# Minibinder design against a Pseudomonas response regulator transcription factor

Target: MSGLIRVGVLDEHEVVRQGLRYHLADQSGIEVTGLFETTDSAWQAIEQGHLDLLVMDNELEHSAAQDFIKALRAQFPHIWVLVVVPEADPRVAMLLLAAGVQGVVCKRQPLGVFIRAIEMLACGQRYLCSSIVVAQENDTVSTWWEATGAEEALASHASLSLREREVLRLCISGLTVTRIAEMFNRSLKTVSTQKLAAYRKLGVTSDMDLFKRLSQYRTMKGL

Starting binder: GGDISELIEIVFDEFDEFNEEEQEEFLEFLQRQPEFRRLLRRFRRARRRRDEDDDEDEDEDEDESFKQIAYQLLAIIIFFIMEFKDELEARKAQ

All structures and mutation effects here come from computation, and none from experiment.

## The binder's N-terminus and helix 4

Step 1. True or false: the G1->S variant is predicted to bind less tightly than the starting design.

Prediction: False; it binds more tightly and becomes the working design. Neither residue at this loop position steadily touches the target. The binder shifts and its I76 leaves target V133, but the contacts do not explain the gain.

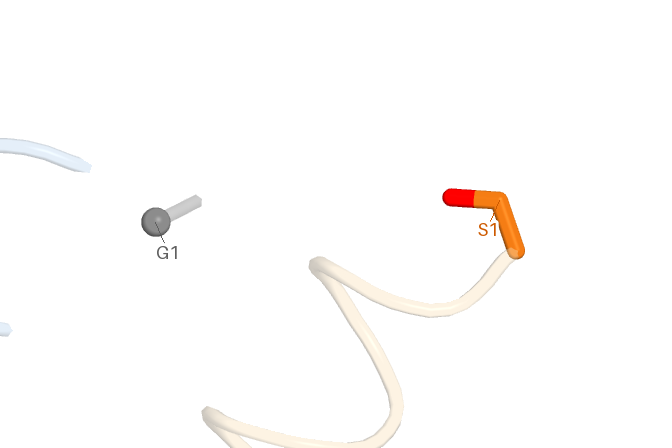
G1->S, with no target residue near enough to draw; close-ups show old side chains in gray, new ones in orange and target residues in blue. These views use one predicted model apiece and draw its polar contacts as dashes; a bond that most other predictions lack is treated as absent in the text.

Step 2. Is predicted binding lower or higher after Y71->M?

Prediction: Much lower. In helix 4, Y71 rests against target P90 and R91; with methionine, no reliable complex emerges. A broad, rigid ring probably fits against proline and the arginine stalk better than a flexible chain.

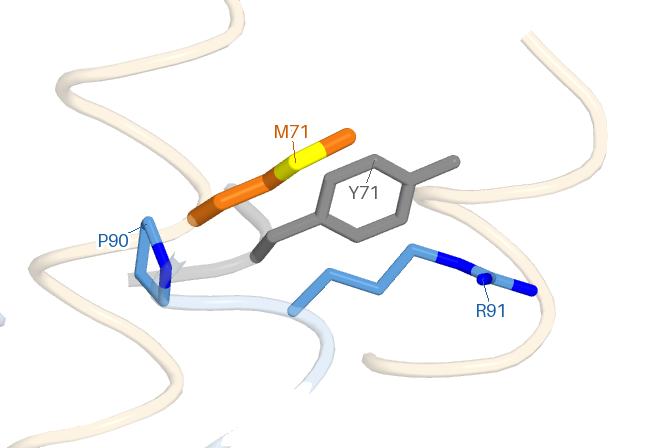
Y71->M beside target P90 and R91.

## Around target V133

Step 3. Gain, loss or no change from R32->I/E35->I/M82->V?

Prediction: A large loss. Positions 32 (helix 2) and 35 (helix 3) previously had no steady contact. Now I32 grazes target M208, and I35 meets target V133 and W144. In helix 4, V82 keeps target R126 but lacks methionine's contact with target A98. The binder shifts, and its D86 stops packing against target R126. Shortening residue 82 may be costly, though its effect is not isolated.

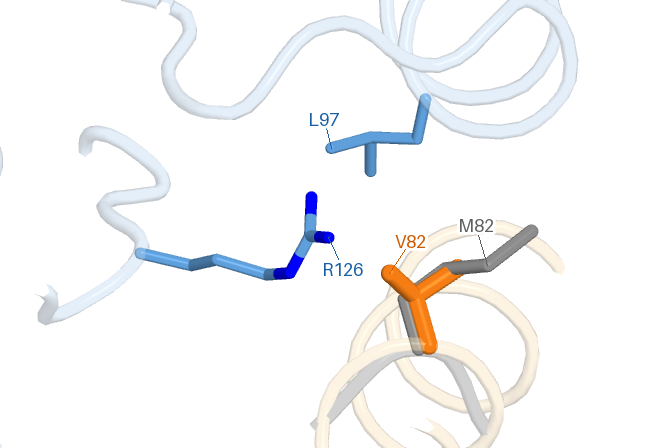
M82->V beside target L97 and R126.

Step 4. Is I10->N/R32->E/Q72->H expected to be a stronger binder?

Prediction: No, far weaker, with no dependable placement on the target. I10, in helix 1, had covered target M94, and Q72, in helix 4, target P90 and V133; R32 had no steady partner. Polar asparagine or a stiff histidine ring could suit these nonpolar surfaces poorly, but neither can be singled out.

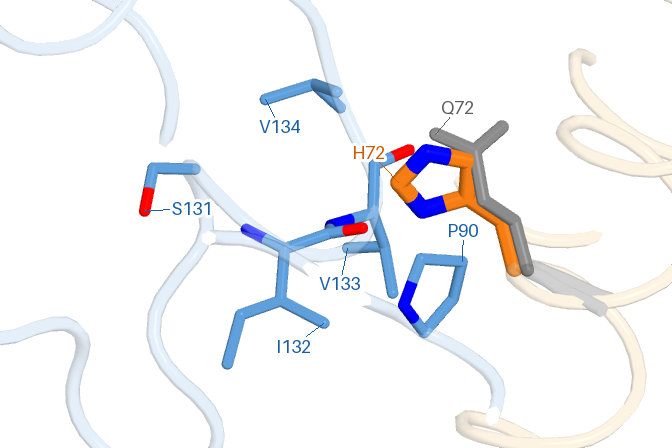
Q72->H overlaid on the earlier complex, near target P90, I132 and V133.

Step 5. Does R32->E/E35->M/D63->Q bring about stronger predicted binding?

Prediction: Yes, and all three mutations enter the working design. M35 reaches target V133, which E35 did not, while positions 32 and 63 (helix 4) remain without steady contacts. Methionine against valine is a plausible hydrophobic gain, although the credit belongs to the set.

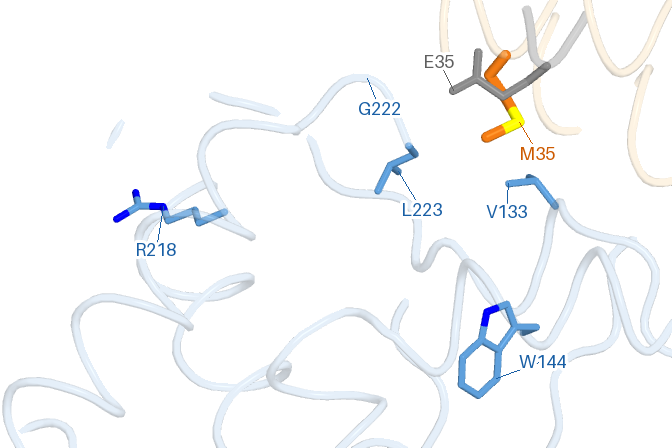
E35->M near target V133, W144 and L223.

## Around target P90, M94 and A98

Step 6. Say whether I10->L raises predicted binding.

Prediction: It doesn't; it lowers it. Leucine keeps target M94 and adds target A98. As the binder shifts, its L7 gains target R91 and its V11 gains target M94, but its I78 loses target A98. Moving the side chain's branch point seems to disturb the fit despite the added contacts.

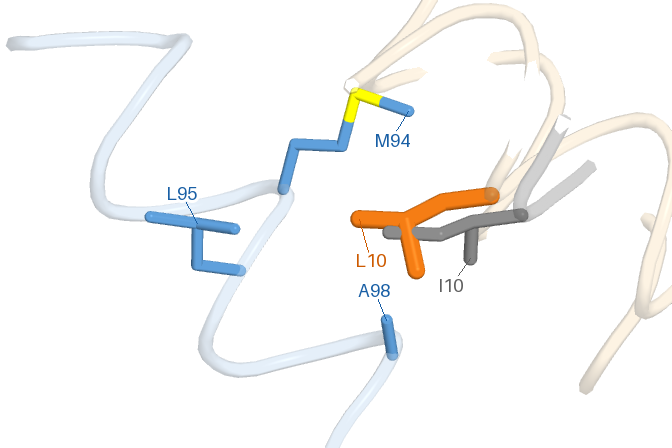
I10->L beside target M94, L95 and A98.

Step 7. True or false: F79->I is predicted to bind less tightly than the working design.

Prediction: True, far less tightly, and no convincing complex forms. F79, in helix 4, nestles among target L97, R126, Y127 and L128. Isoleucine is also hydrophobic, so the ring's reach and flat shape probably matter.

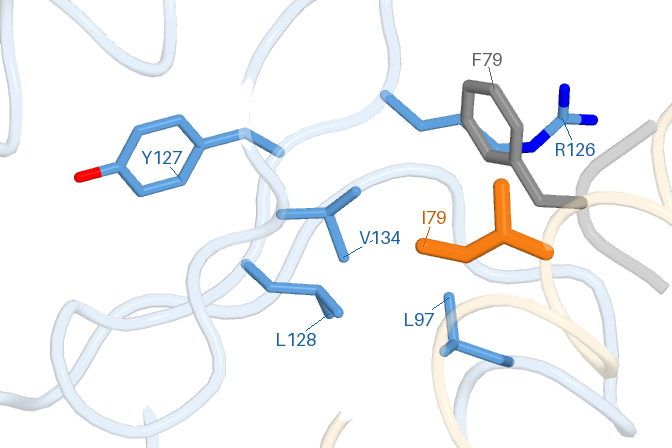
F79->I among target L97, R126, Y127 and L128.

Step 8. Is predicted binding lower or higher after R42->M/Y71->F/I78->K?

Prediction: Much lower, leaving the binder's position uncertain. R42, in helix 3, only brushed target V133, V134 and A135. Phenylalanine removes the hydroxyl from the ring lying against target P90 and R91. Lysine puts a charge where helix 4's I78 met target M94, L97 and A98. That charge is the likeliest culprit, but it is not tested alone.

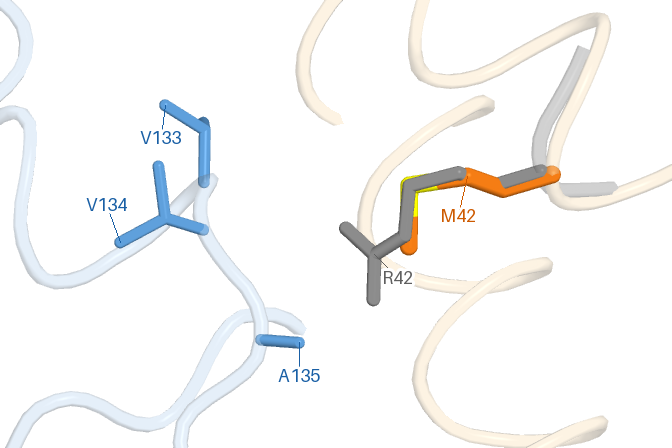
R42->M overlaid on the earlier complex, near target V133, V134 and A135.

Step 9. Gain, loss or no change from Y71->M in the present working design?

Prediction: A large loss, again without a reliable complex. The mutations from step 5 evidently cannot compensate for removing the ring from target P90 and R91.

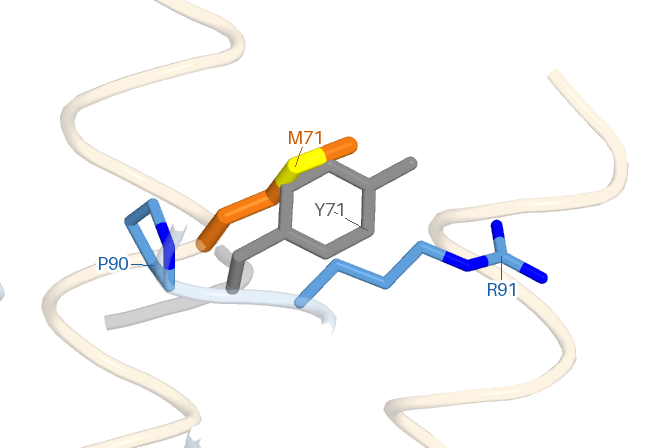
Y71->M next to target P90 and R91.

Step 10. Is E14->Q expected to be a stronger binder?

Prediction: No, it binds about as well, and is not kept. Both residues at this helix 1 position merely skim target A98, so the charge seems unimportant. Binder M35 loses target V133 at no evident cost.

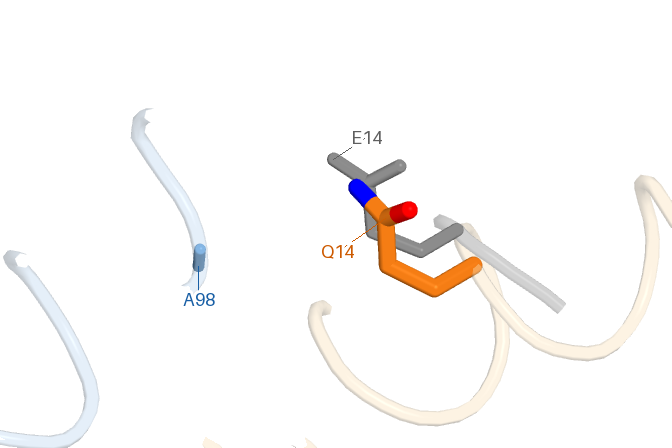
E14->Q near target A98.

Step 11. Does L74->Q bring about stronger predicted binding?

Prediction: No, binding weakens. Glutamine still touches target M94 from helix 4, but the binder moves: its L7 leaves target M94 and L95, and its I10 leaves M94, while its F12 arrives there. A polar amide may unsettle the hydrophobic cluster around this methionine.

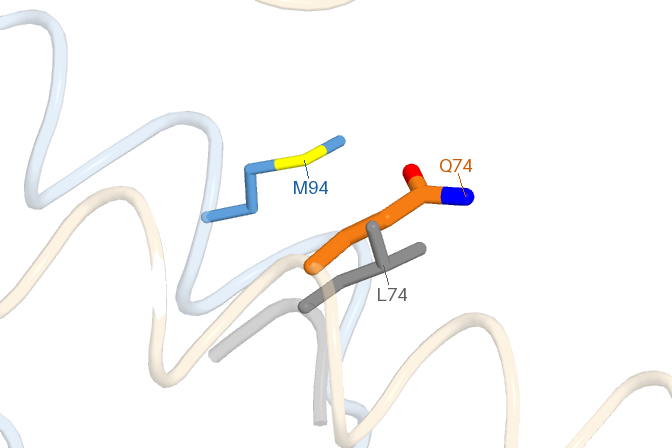
L74->Q beside target M94.

## Helix 4 and its neighbors

Step 12. Say whether S65->Y raises predicted binding.

Prediction: It doesn't; binding is flat, and serine stays. Neither side chain holds a contact from this part of helix 4, so the ring apparently finds nothing to cover.

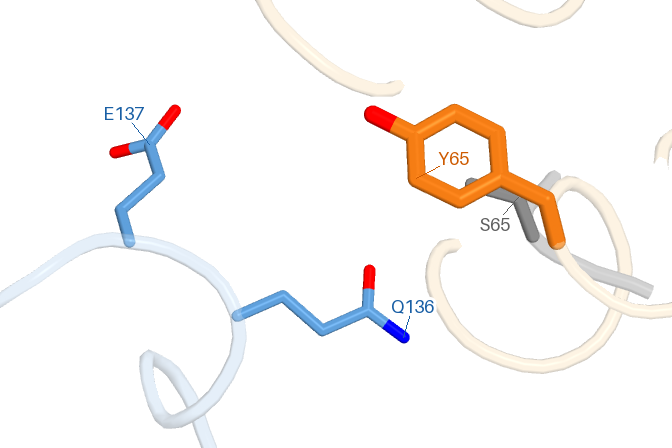
S65->Y near target Q136 and E137.

Step 13. True or false: S65->R/I78->M is predicted to bind less tightly than the working design.

Prediction: False; it binds more tightly, and both mutations are carried forward. R65 makes glancing contact with the oppositely charged target E137. M78 retains isoleucine's partners, target M94, L97 and A98, and its flexibility may improve the fit. Either mutation could be responsible.

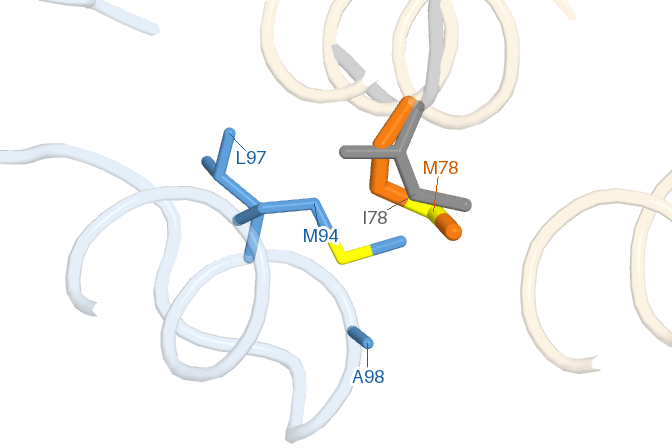
I78->M against target M94, L97 and A98.

Step 14. Is predicted binding lower or higher after the binder mutations L7->E/R91->Y?

Prediction: Neither; it is essentially the same, and the pair is dropped. In helix 1, E7 keeps target R91 and M94, loses target L95 and forms a salt bridge with target R91, as binder D3 loses its own. Binder position 91, in helix 4, has no steady contact either way. The binder shifts: its Q68 gains target P90, while its I10 and M35 lose target M94 and V133, respectively. These exchanges may roughly cancel.

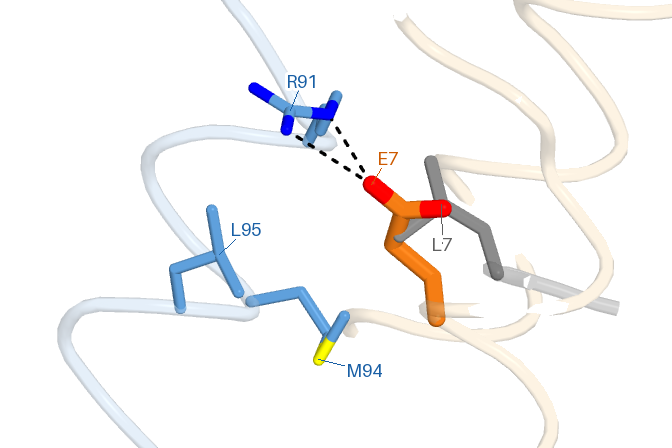
L7->E beside target R91, M94 and L95.

Step 15. Gain, loss or no change from Q33->N?

Prediction: A gain, giving a new working design. Neither residue steadily touches the target from the loop between helices 2 and 3. The binder shifts and its M35 leaves target V133. A shorter side chain might alter the loop's geometry, but the contacts offer no clear explanation.

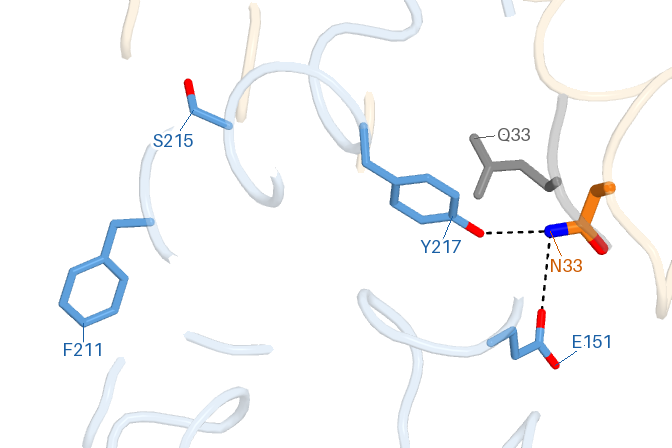
Q33->N near target E151, F211, S215 and Y217.

Step 16. Is I10->L/A75->V expected to be a stronger binder?

Prediction: No, a weaker one. L10 trades target M94 for A98. In helix 4, A75 touched target M94, whereas V75 also meets target P90, A93 and L128, and the binder moves. Valine may crowd this spot, but I10->L was already unfavorable alone and could account for the loss.

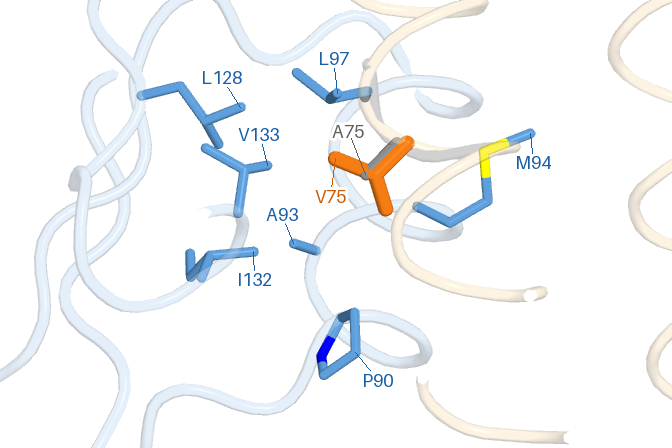
A75->V among target P90, A93, M94 and L128.

Step 17. Does E87->I bring about stronger predicted binding?

Prediction: No, binding weakens. Neither residue at this helix 4 position has a steady target partner. The binder shifts and its R65 even gains a salt bridge with target E137, so the contacts leave the loss unexplained. Isoleucine may be a poorer helix surface residue than glutamate.

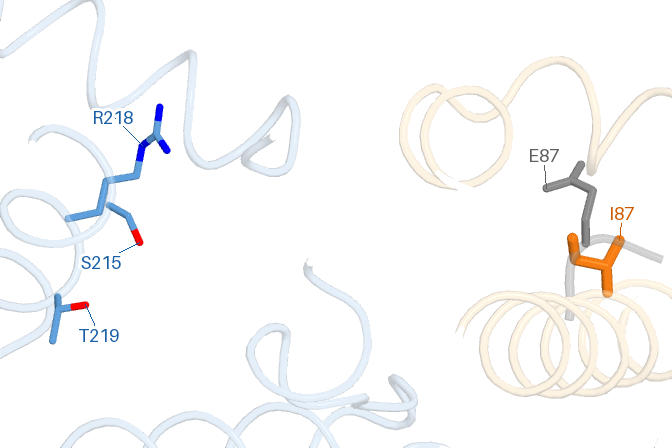
E87->I near target S215, R218 and T219.

Step 18. Say whether F29->E/N33->Q/E83->I raises predicted binding.

Prediction: It doesn't; it lowers it. Helix 2 loses F29's contact with target L223. In helix 4, I83 still touches target R126 but lacks a complementary charge. Q33, still without a steady contact, reverses step 15. The binder shifts and its M35 regains target V133. Any of the three mutations could contribute.

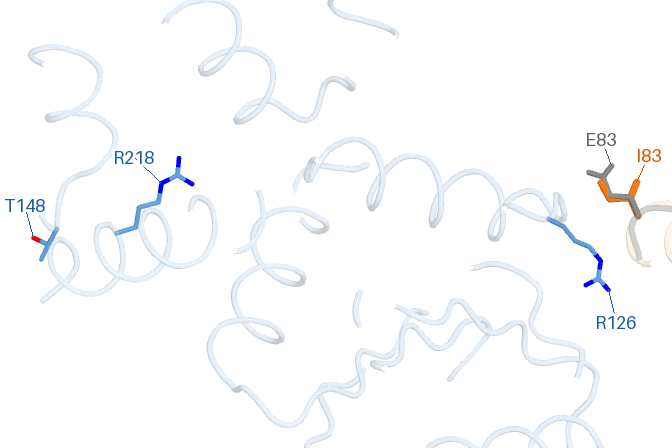
E83->I near target R126, T148 and R218.

## The whole interface

The best design comes from step 15 and carries G1->S/R32->E/Q33->N/E35->M/D63->Q/S65->R/I78->M. Its predicted binding is far stronger than the starting design's, and its interface is modelled with confidence.

Final binder: SGDISELIEIVFDEFDEFNEEEQEEFLEFLQENPMFRRLLRRFRRARRRRDEDDDEDEDEDEQERFKQIAYQLLAIIMFFIMEFKDELEARKAQ

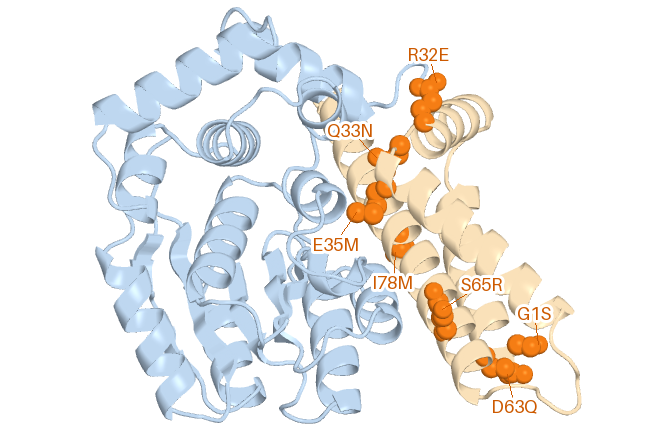
The final complex, with the target pale blue, the binder pale orange and side chains that differ from the start as orange spheres.

The predictions favor a largely hydrophobic helix 4 face, led by two aromatic rings: binder Y71 against target P90 and R91, and binder F79 among target L97, R126, Y127, L128 and W145. Around target M94, they favor isoleucine at binder position 10, leucine at 74 and methionine or isoleucine at 78, with small A75 alongside. Binder Q72 covers target P90 and V133, and binder M82 spans target A98 and R126. Nonpolar binder M35, I76 and F80 gather on target W145, while binder F29 meets target L223.

Complementary charges complete the modelled interface: binder D3 pairs with target R91, binder R38 with target D139, and binder D86, beside E83, with target R126.

The predictions argue most clearly against Y71->M and F79->I, and also against I10->L, L74->Q and E87->I. Lysine at 78 and valine at 75 or 82 are suspect, though seen only in combinations. Extra contacts alone do not ensure better predicted binding, and positions without steady contacts, such as binder 1 and 33, can still matter.